# Side-chain changes in a minibinder against a YubB ferredoxin-like protein

The target is a YubB ferredoxin-like domain-containing protein from Sphingomonadales.

Target sequence: MSYDLMVFDPVAAPHERAAFLEWYHQQAEWSEGHNYSDPANTTPALAAWYEAMRLTYPNMNGPNAVTDEEMLEPGVEDRLGDYSIGHHVIYAAFSWSEAENVYPLVRALAVKYGVGFYDVSGDEGDGEIYFPGDELKPESQGAWRSISRQFKELDNE

Starting binder sequence: MSEIDKEIFELLDKIHIKLNEIVNKGNLSEEEYEIMKSVLEAFKDFRFSVKKSILIRIKKELQ

Predicted structure:
């Protein structure tokens, strides 16, 4: 029921795809020994990405969790995010109904704050991996449209 | 949020972390790992749904 995306510290991640996927698997096993709720535990760039992101997709968790006032905003319950904040990654879960809106936002903010992006929900490991500087490559500019079309087809079923 | 709601969020977070620790400890056979990974993925969906449902109820109470 959730649509999952990730942003990451590009300095910590290997650039080659097979090595990246192994590294991602290790990060996503959440073995750091803390509760993954506090942006103080991540890099300054990832924390900045998170602070911008939670303005549109408020966090269900942690010290910056959505307030009662924010919950009263129309439609906010569909824009909730479940952020798990590690030293080098932020793994974020959203409603499937928001997939076509949240993907371009997460990706655009990754470009803005100079962090990496991985579409965890890509079929069979073919989700986009973005490193800062890749925005000039044609493949990385088009990937989100294909995924958005894919989710529209699922919603219609 | 009521005290009960906060406790539920905390319990969900603790179970989530513990399931990740079980999967990550490296004590599992390949078969056990696949089973526990499947449990973890199902629990992520459950945790998301419970938190969302609680927040929706709170919204209705505030209105």
């Amino acid at each position: 029921m959730s649509y999952d995306l990730m942003v990451f510290d590009p300095v910590a991640a290997p650039h080659e795809r097979a090595a990246f996927l192994e590294w991602y698997h290790q990060q996503a096993e959440w073995s750091e020994g803390h509760n993954y709720s506090d942006p103080a535990n991540t890099t300054p760039a990832l924390a900045a990405w998170y602070e911008a992101m939670r303005l549109t997709y408020p966090n269900m968790n942690g010290p910056n969790a959505v307030t009662d006032e924010e919950m009263l905003e129309p439609g906010v319950e569909d824009r909730l995010g479940d952020y798990s904040i590690g030293h080098h990654v932020i793994y974020a879960a959203f409603s499937w109904s928001e997939a076509e809106n949240v993907y371009p936002l997460v990706r655009a903010l990754a470009v803005k704050y100079g962090v990496g992006f991985y579409d965890v929900s890509g079929d069979e490991g073919d989700g986009e991996i973005y490193f800062p500087g890749d925005e000039l490559k044609p493949e990385s500019q088009g990937a989100w449209r294909s995924i958005s079309r894919q989710f529209k087809e699922l919603d219609n079923e | 949020m009521s005290e009960i709601d906060k406790e539920i969020f905390e319990l969900l977070d603790k179970i989530h972390i513990k399931l990740n620790e079980i999967v990550n400890k490296g004590n599992l056979s390949e078969e056990e790992y696949e089973i526990m990974k499947s449990v973890l993925e199902a629990f992520k969906d459950f945790r998301f749904s419970v938190k969302k449902s609680i927040l929706i109820r709170i919204k209705k109470e505030l209105q």

All structures here are predicted, and every outcome is computed from them rather than measured.

## Trial 1: K59L

Q: What happens when leucine replaces Lys59 in the binder's second helix?

A: The variant underperforms the starting design in silico by a wide margin. Lys59 forms a salt bridge with target Glu77 and hydrogen-bonds to the target backbone at Met71 and Glu73. Leucine can do neither, which may be why the variant cannot be placed reliably. The starting design remains the current lead.

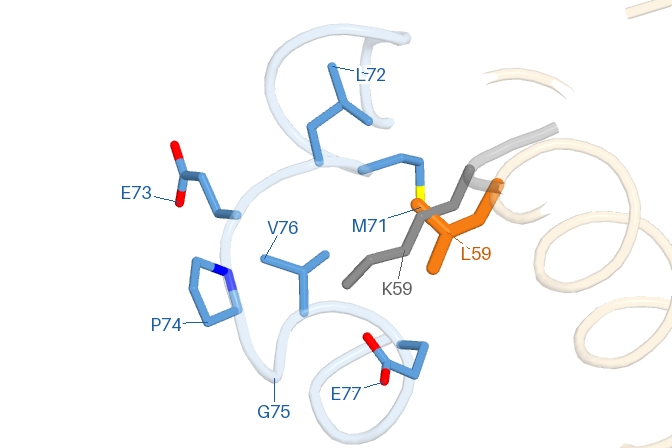
K59L near target Met71, Glu73 and Glu77, with the old side chain gray, the new one orange and target residues blue. Throughout, dashed lines are the polar contacts of just the one model drawn; only those that persist from model to model count as bonds in the text.

## Trial 2: D13L

Q: How does leucine fare in place of Asp13 in the binder's first helix?

A: The change is computed to be unfavorable. Asp13 only grazes target Asn61, while Leu13 rests against target Asn35. Binder Met1 gains a backbone hydrogen bond with target Asp68, but binder Lys59 stops packing against target Glu77. The gains may not offset that loss, and Asp13 stays.

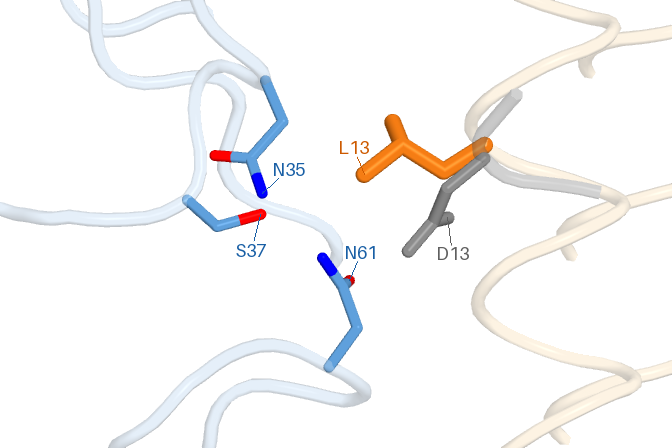
D13L beside target Asn35, Ser37 and Asn61.

## Trial 3: F48I

Q: Suppose binder Phe48, in the second helix, becomes isoleucine. What follows?

A: The modelled interface deteriorates sharply. The phenylalanine ring lies against target Met60, Asp82, Ala93, Phe94 and Ser95, whereas isoleucine yields no dependable binding arrangement. A smaller, branched side chain probably cannot cover this broad patch, even though it is hydrophobic.

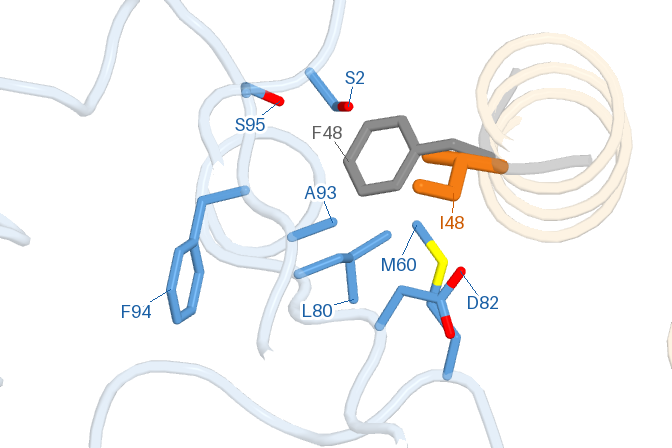
F48I laid onto the earlier design's pose, among target Met60, Asp82, Ala93, Phe94 and Ser95.

## Trial 4: K37E

Q: What comes of reversing the charge at binder Lys37, in the second helix?

A: This variant outperforms the current lead in silico and takes its place. Neither lysine nor glutamate touches the target consistently here, although binder Phe9 gains contact with target Asn61. Contacts at the changed position do not explain the result. Glu37 is carried forward.

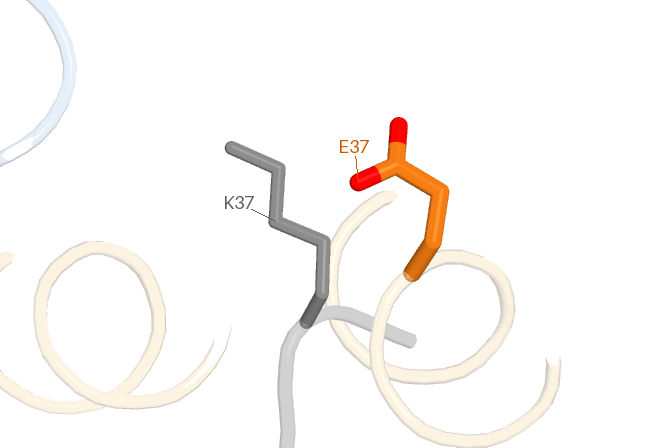
K37E, with no target residue close enough to be drawn.

## Trial 5: K52R

Q: Does it matter whether binder position 52, in the second helix, holds lysine or arginine?

A: The change is computed to be roughly neutral. Both form a salt bridge with target Asp78, and arginine trades a hydrogen bond to target Ser95 for one to the backbone of target Glu77. The shared positive charge may be what counts. The current lead keeps Lys52.

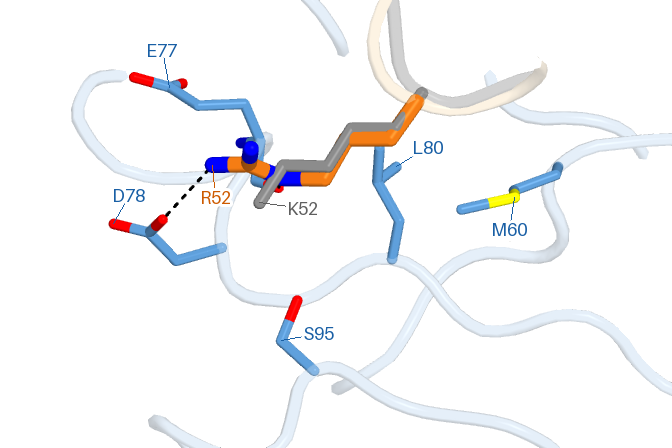
K52R beside target Glu77, Asp78 and Ser95.

## Trial 6: K44Y

Q: What does tyrosine do in place of binder Lys44, in the second helix?

A: The variant performs about level with the current lead in silico. Lys44 brushes target Ser2 and Asp4, while the tyrosine ring settles against target Tyr91 and Ala93. Contacts along the binder's first helix also shift, with Ile17 leaving target Trp30 and Asn20 reaching target Glu29. Gains and losses may cancel, and Lys44 stays.

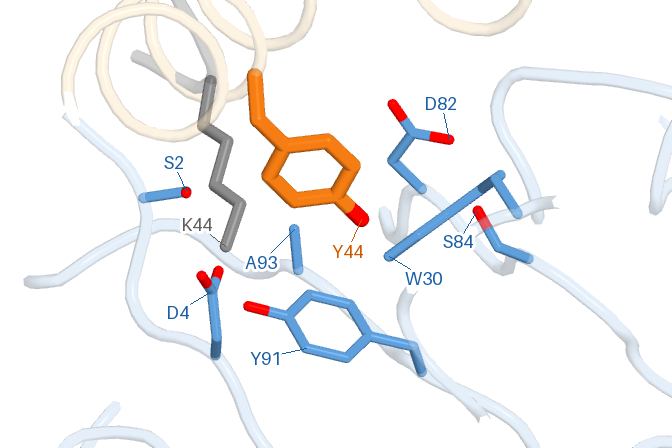
K44Y with target Ser2, Asp4, Tyr91 and Ala93.

## Trial 7: I17V and F48Q

Q: What if binder Ile17, in the first helix, becomes valine while Phe48 becomes glutamine?

A: Together the changes are computed to be strongly unfavorable. In the current lead, Ile17 touches target Trp30, and Phe48 covers the target patch around Met60 and Phe94. The variant has no trustworthy placement. Losing the aromatic ring is a plausible cause, given F48I, but the effect of the shorter valine cannot be separated out.

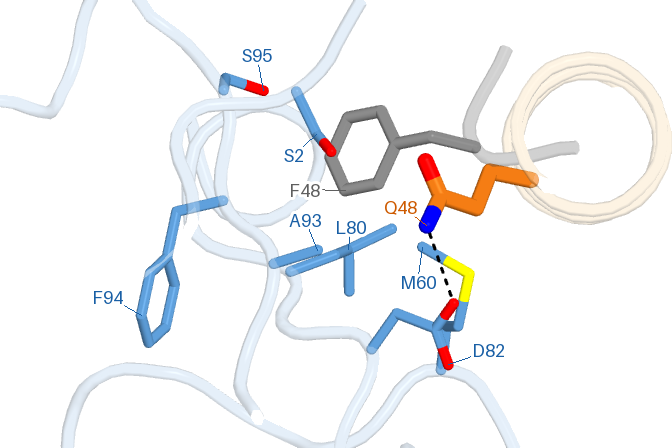
F48Q among target Ser2, Met60, Asp82, Ala93, Phe94 and Ser95.

## Trial 8: L55V

Q: How does the design respond to valine at binder Leu55, in the second helix?

A: The modelled interface deteriorates greatly. Leu55 nestles among the target's hydrophobic Met60, Val66, Met71 and Leu80, of which valine reaches only Met71 and Leu80. Hydrogen bonds from binder Asp45 to target Ser2 and from binder Lys59 to the target Met71 backbone also disappear. Leucine's extra length seems necessary to fill this site.

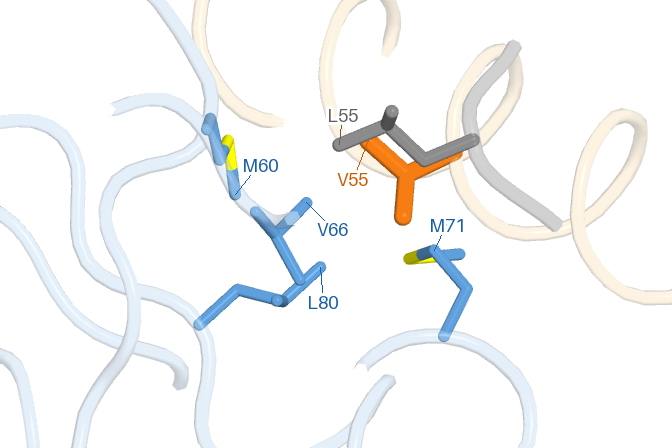
L55V among target Met60, Val66, Met71 and Leu80.

## Trial 9: F9W and N24H

Q: In the binder's first helix, Phe9 becomes tryptophan and Asn24 becomes histidine. What is the result?

A: The pair underperforms the current lead in silico. Trp9 keeps phenylalanine's contact with target Met60 and replaces packing against target Asn61 with a hydrogen bond. His24 adds target His25 to the existing contacts with Ala28 and Glu29, but lacks asparagine's hydrogen bond to the Ala28 backbone. Binder Ile17 also leaves target Trp30. Neither change can be blamed alone, and neither is kept.

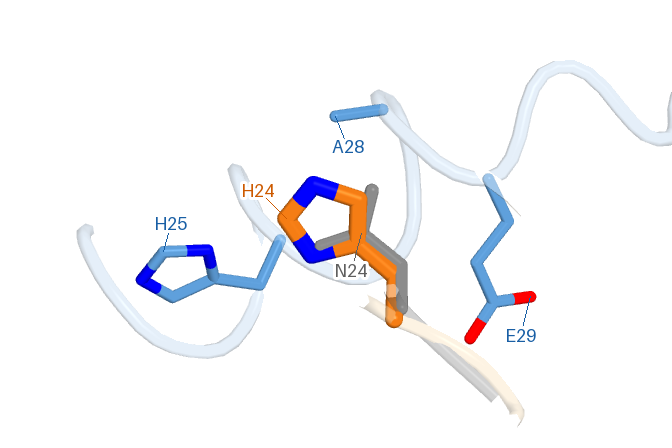
N24H beside target His25, Ala28 and Glu29.

## Trial 10: F9I and K51G

Q: What about isoleucine at binder Phe9, together with glycine at Lys51 in the second helix?

A: This combination is computed to be highly unfavorable. Phe9 lies against target Met60 and Asn61, whereas Ile9 scarcely reaches Asn61. Lys51 leans on target Met60, hydrogen-bonds to Asn61 and forms a salt bridge with Asp82, while glycine retains only a faint touch on Met60. Glycine also tends to destabilize helices, but either change could contribute.

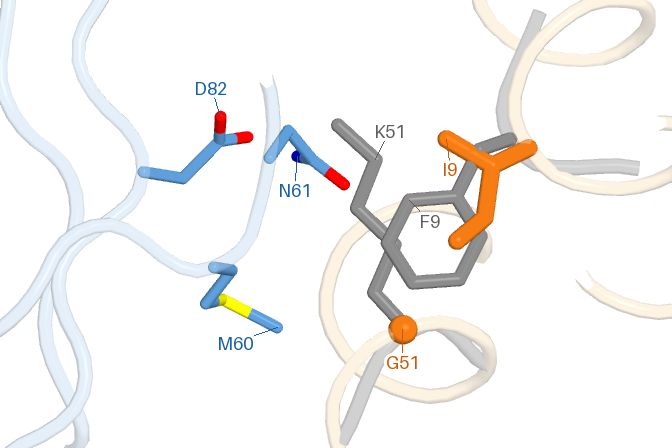
K51G and F9I with target Met60, Asn61 and Asp82.

## Trial 11: N20I

Q: What happens when polar Asn20, in the binder's first helix, becomes isoleucine?

A: The modelled interface deteriorates. Ile20 keeps asparagine's contact with target Trp30 and adds Glu29, but binder Ile17 loses target Trp30 and binder Phe9 loses target Met60. The branched side chain may nudge the helix away from its other partners. Asn20 stays.

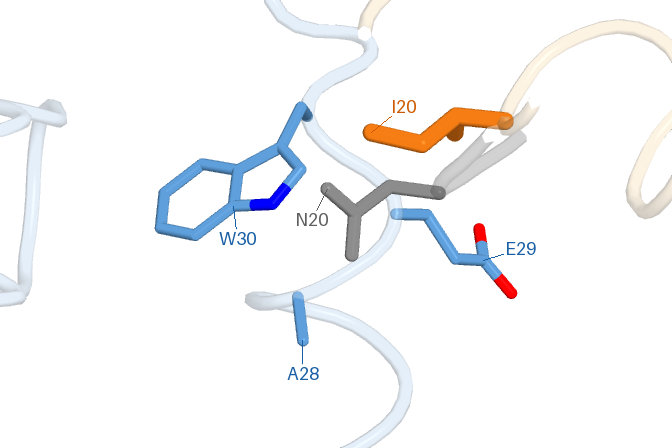
N20I beside target Ala28, Glu29 and Trp30.

## Trial 12: N24Y and S49D

Q: How does the binder fare with tyrosine at Asn24 and aspartate at Ser49, in the second helix?

A: The modelled interface improves, and this variant becomes the current lead. Tyr24 lies against target His25 and Ala28, giving up asparagine's backbone hydrogen bond and its contact with target Glu29. Ser49 has no consistent partner, but Asp49 hydrogen-bonds to the backbone of target Met1, where a carboxylate may suit the chain's amino end. Both changes are carried forward, with their separate contributions unknown.

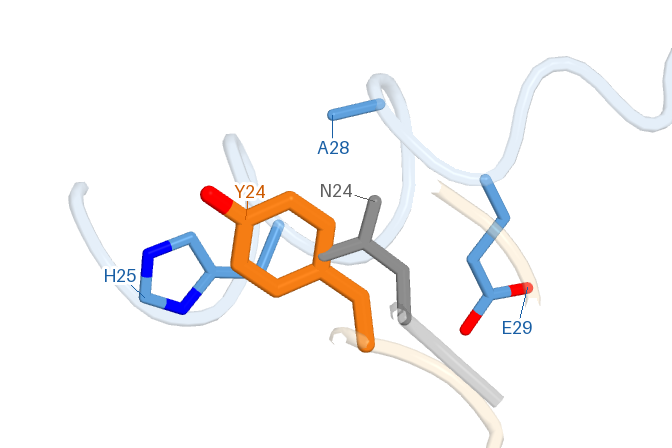
N24Y beside target His25, Ala28 and Glu29.

## Trial 13: D45L and L62Y

Q: In the binder's second helix, Asp45 becomes leucine and Leu62 becomes tyrosine. Where does that leave the design?

A: It underperforms the current lead in silico by a large margin. Leu45 still touches target Met1 but loses aspartate's hydrogen bond to the target Ser2 backbone, and binder Asp49 loses its bond to target Met1. Tyr62 adds target Glu69 to leucine's contacts with Asp68 and Leu72. The lost hydrogen bonds may be costly, though the bulkier tyrosine could also be responsible.

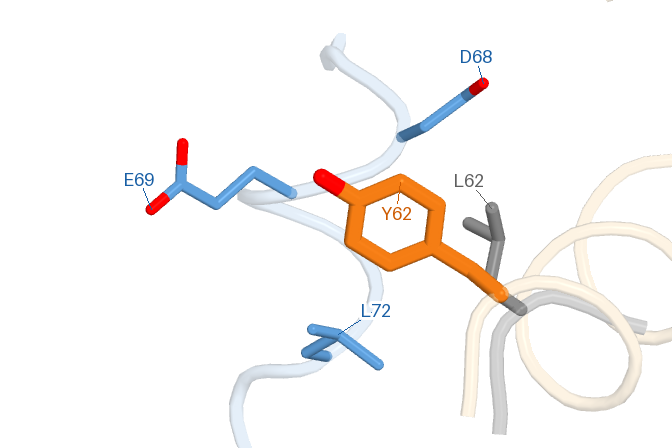
L62Y with target Asp68, Glu69 and Leu72.

## Trial 14: L62S

Q: What does serine do at binder Leu62, near the end of the second helix?

A: The change is computed to be unfavorable. Leucine rests against target Asp68 and Leu72, while serine only skims Leu72. A small polar side chain probably leaves this hydrophobic spot uncovered.

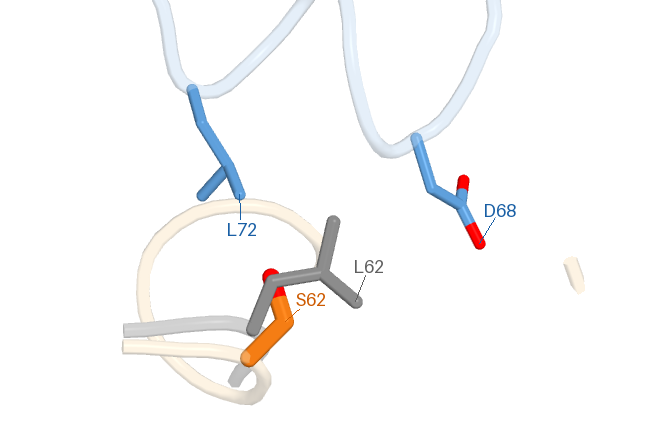
L62S beside target Asp68 and Leu72.

## Trial 15: Y24H and R47K

Q: What follows when binder Tyr24 becomes histidine and Arg47, in the second helix, becomes lysine?

A: The pair is computed to be favorable, and both changes enter the current lead. His24 touches target Ala28 and Glu29 instead of tyrosine's His25 and Ala28, while Lys47 preserves the salt bridge to target Asp82. Binder Ile17 gains target Asn35 and Tyr36, and packing against target Asn61 passes from binder Phe9 to Lys51. The helices may sit better overall, but neither change can take the credit alone.

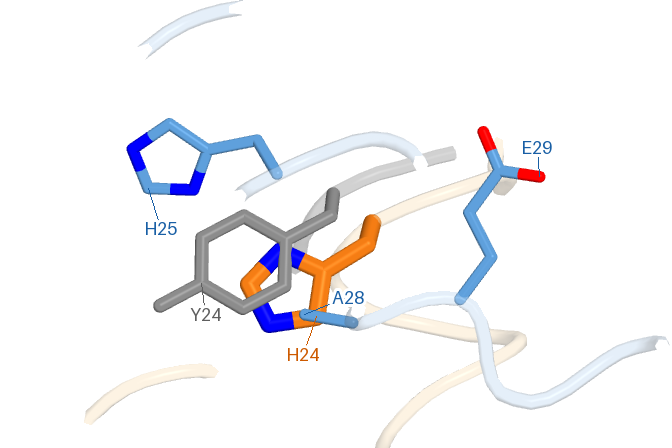
Y24H beside target His25, Ala28 and Glu29.

## Trial 16: L62V

Q: How does valine compare with leucine at binder position 62?

A: With valine, the modelled interface deteriorates severely. Both residues touch target Asp68 and Leu72, yet farther away binder His16 loses target Trp30, and binder Ile17 loses target Asn35 and Tyr36. The local contacts do not explain so large an effect, though valine's branching near the backbone may suit the helix poorly. Leu62 stays.

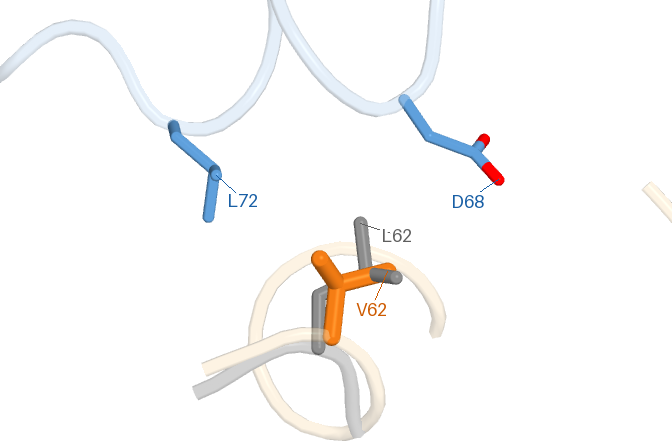
L62V beside target Asp68 and Leu72.

## The resulting design and what the target wants

The best design is that of trial 15, which differs from the start by N24H, K37E, R47K and S49D. It far outperforms the start in silico, and its interface is predicted with confidence.

Final binder sequence: MSEIDKEIFELLDKIHIKLNEIVHKGNLSEEEYEIMESVLEAFKDFKFDVKKSILIRIKKELQ

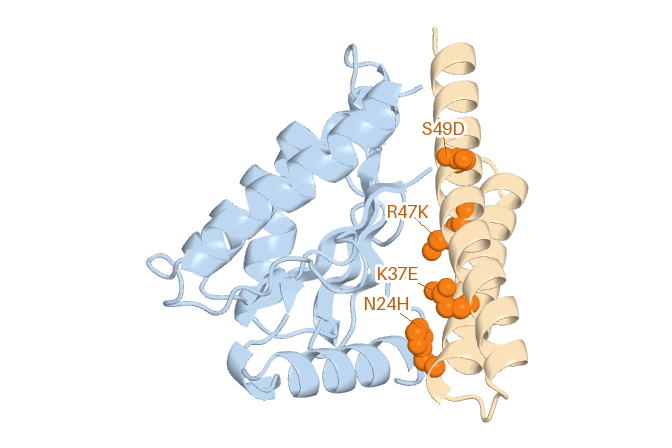
The whole final complex, with the target pale blue, the binder pale orange and the side chains that differ from the start as orange spheres.

The predictions favor a binder whose second helix presents well-fitted hydrophobic side chains: aromatic Phe48 against target Met60 and Ala93 to Ser95, Leu55 among target Met60, Val66, Met71 and Leu80, and Leu62 against target Leu72.

Around these, they favor positive charges facing the target's acids, with binder Lys47 and Lys51 at target Asp82, lysine or arginine at binder position 52 facing target Asp78, and binder Lys59 at target Glu77. Binder Asp45 and Asp49 supply hydrogen bonds to the start of the target chain. The evidence at binder positions 45, 47, 49 and 51 comes only from paired changes.

On the first helix, the favored design keeps binder His16, Ile17 and Asn20 around target Trp30, with binder His24 beside target Ala28 and Glu29. Histidine at that position appears in both a favorable and an unfavorable pair, so its own value is uncertain. Binder Glu37, on the second helix, is favored without any lasting target contact.

The predictions argue against removing the ring at binder position 48, shortening the leucines at 55 and 62, or making 13, 20 or 59 hydrophobic. An added local contact does not by itself improve the modelled interface, especially when others are lost elsewhere.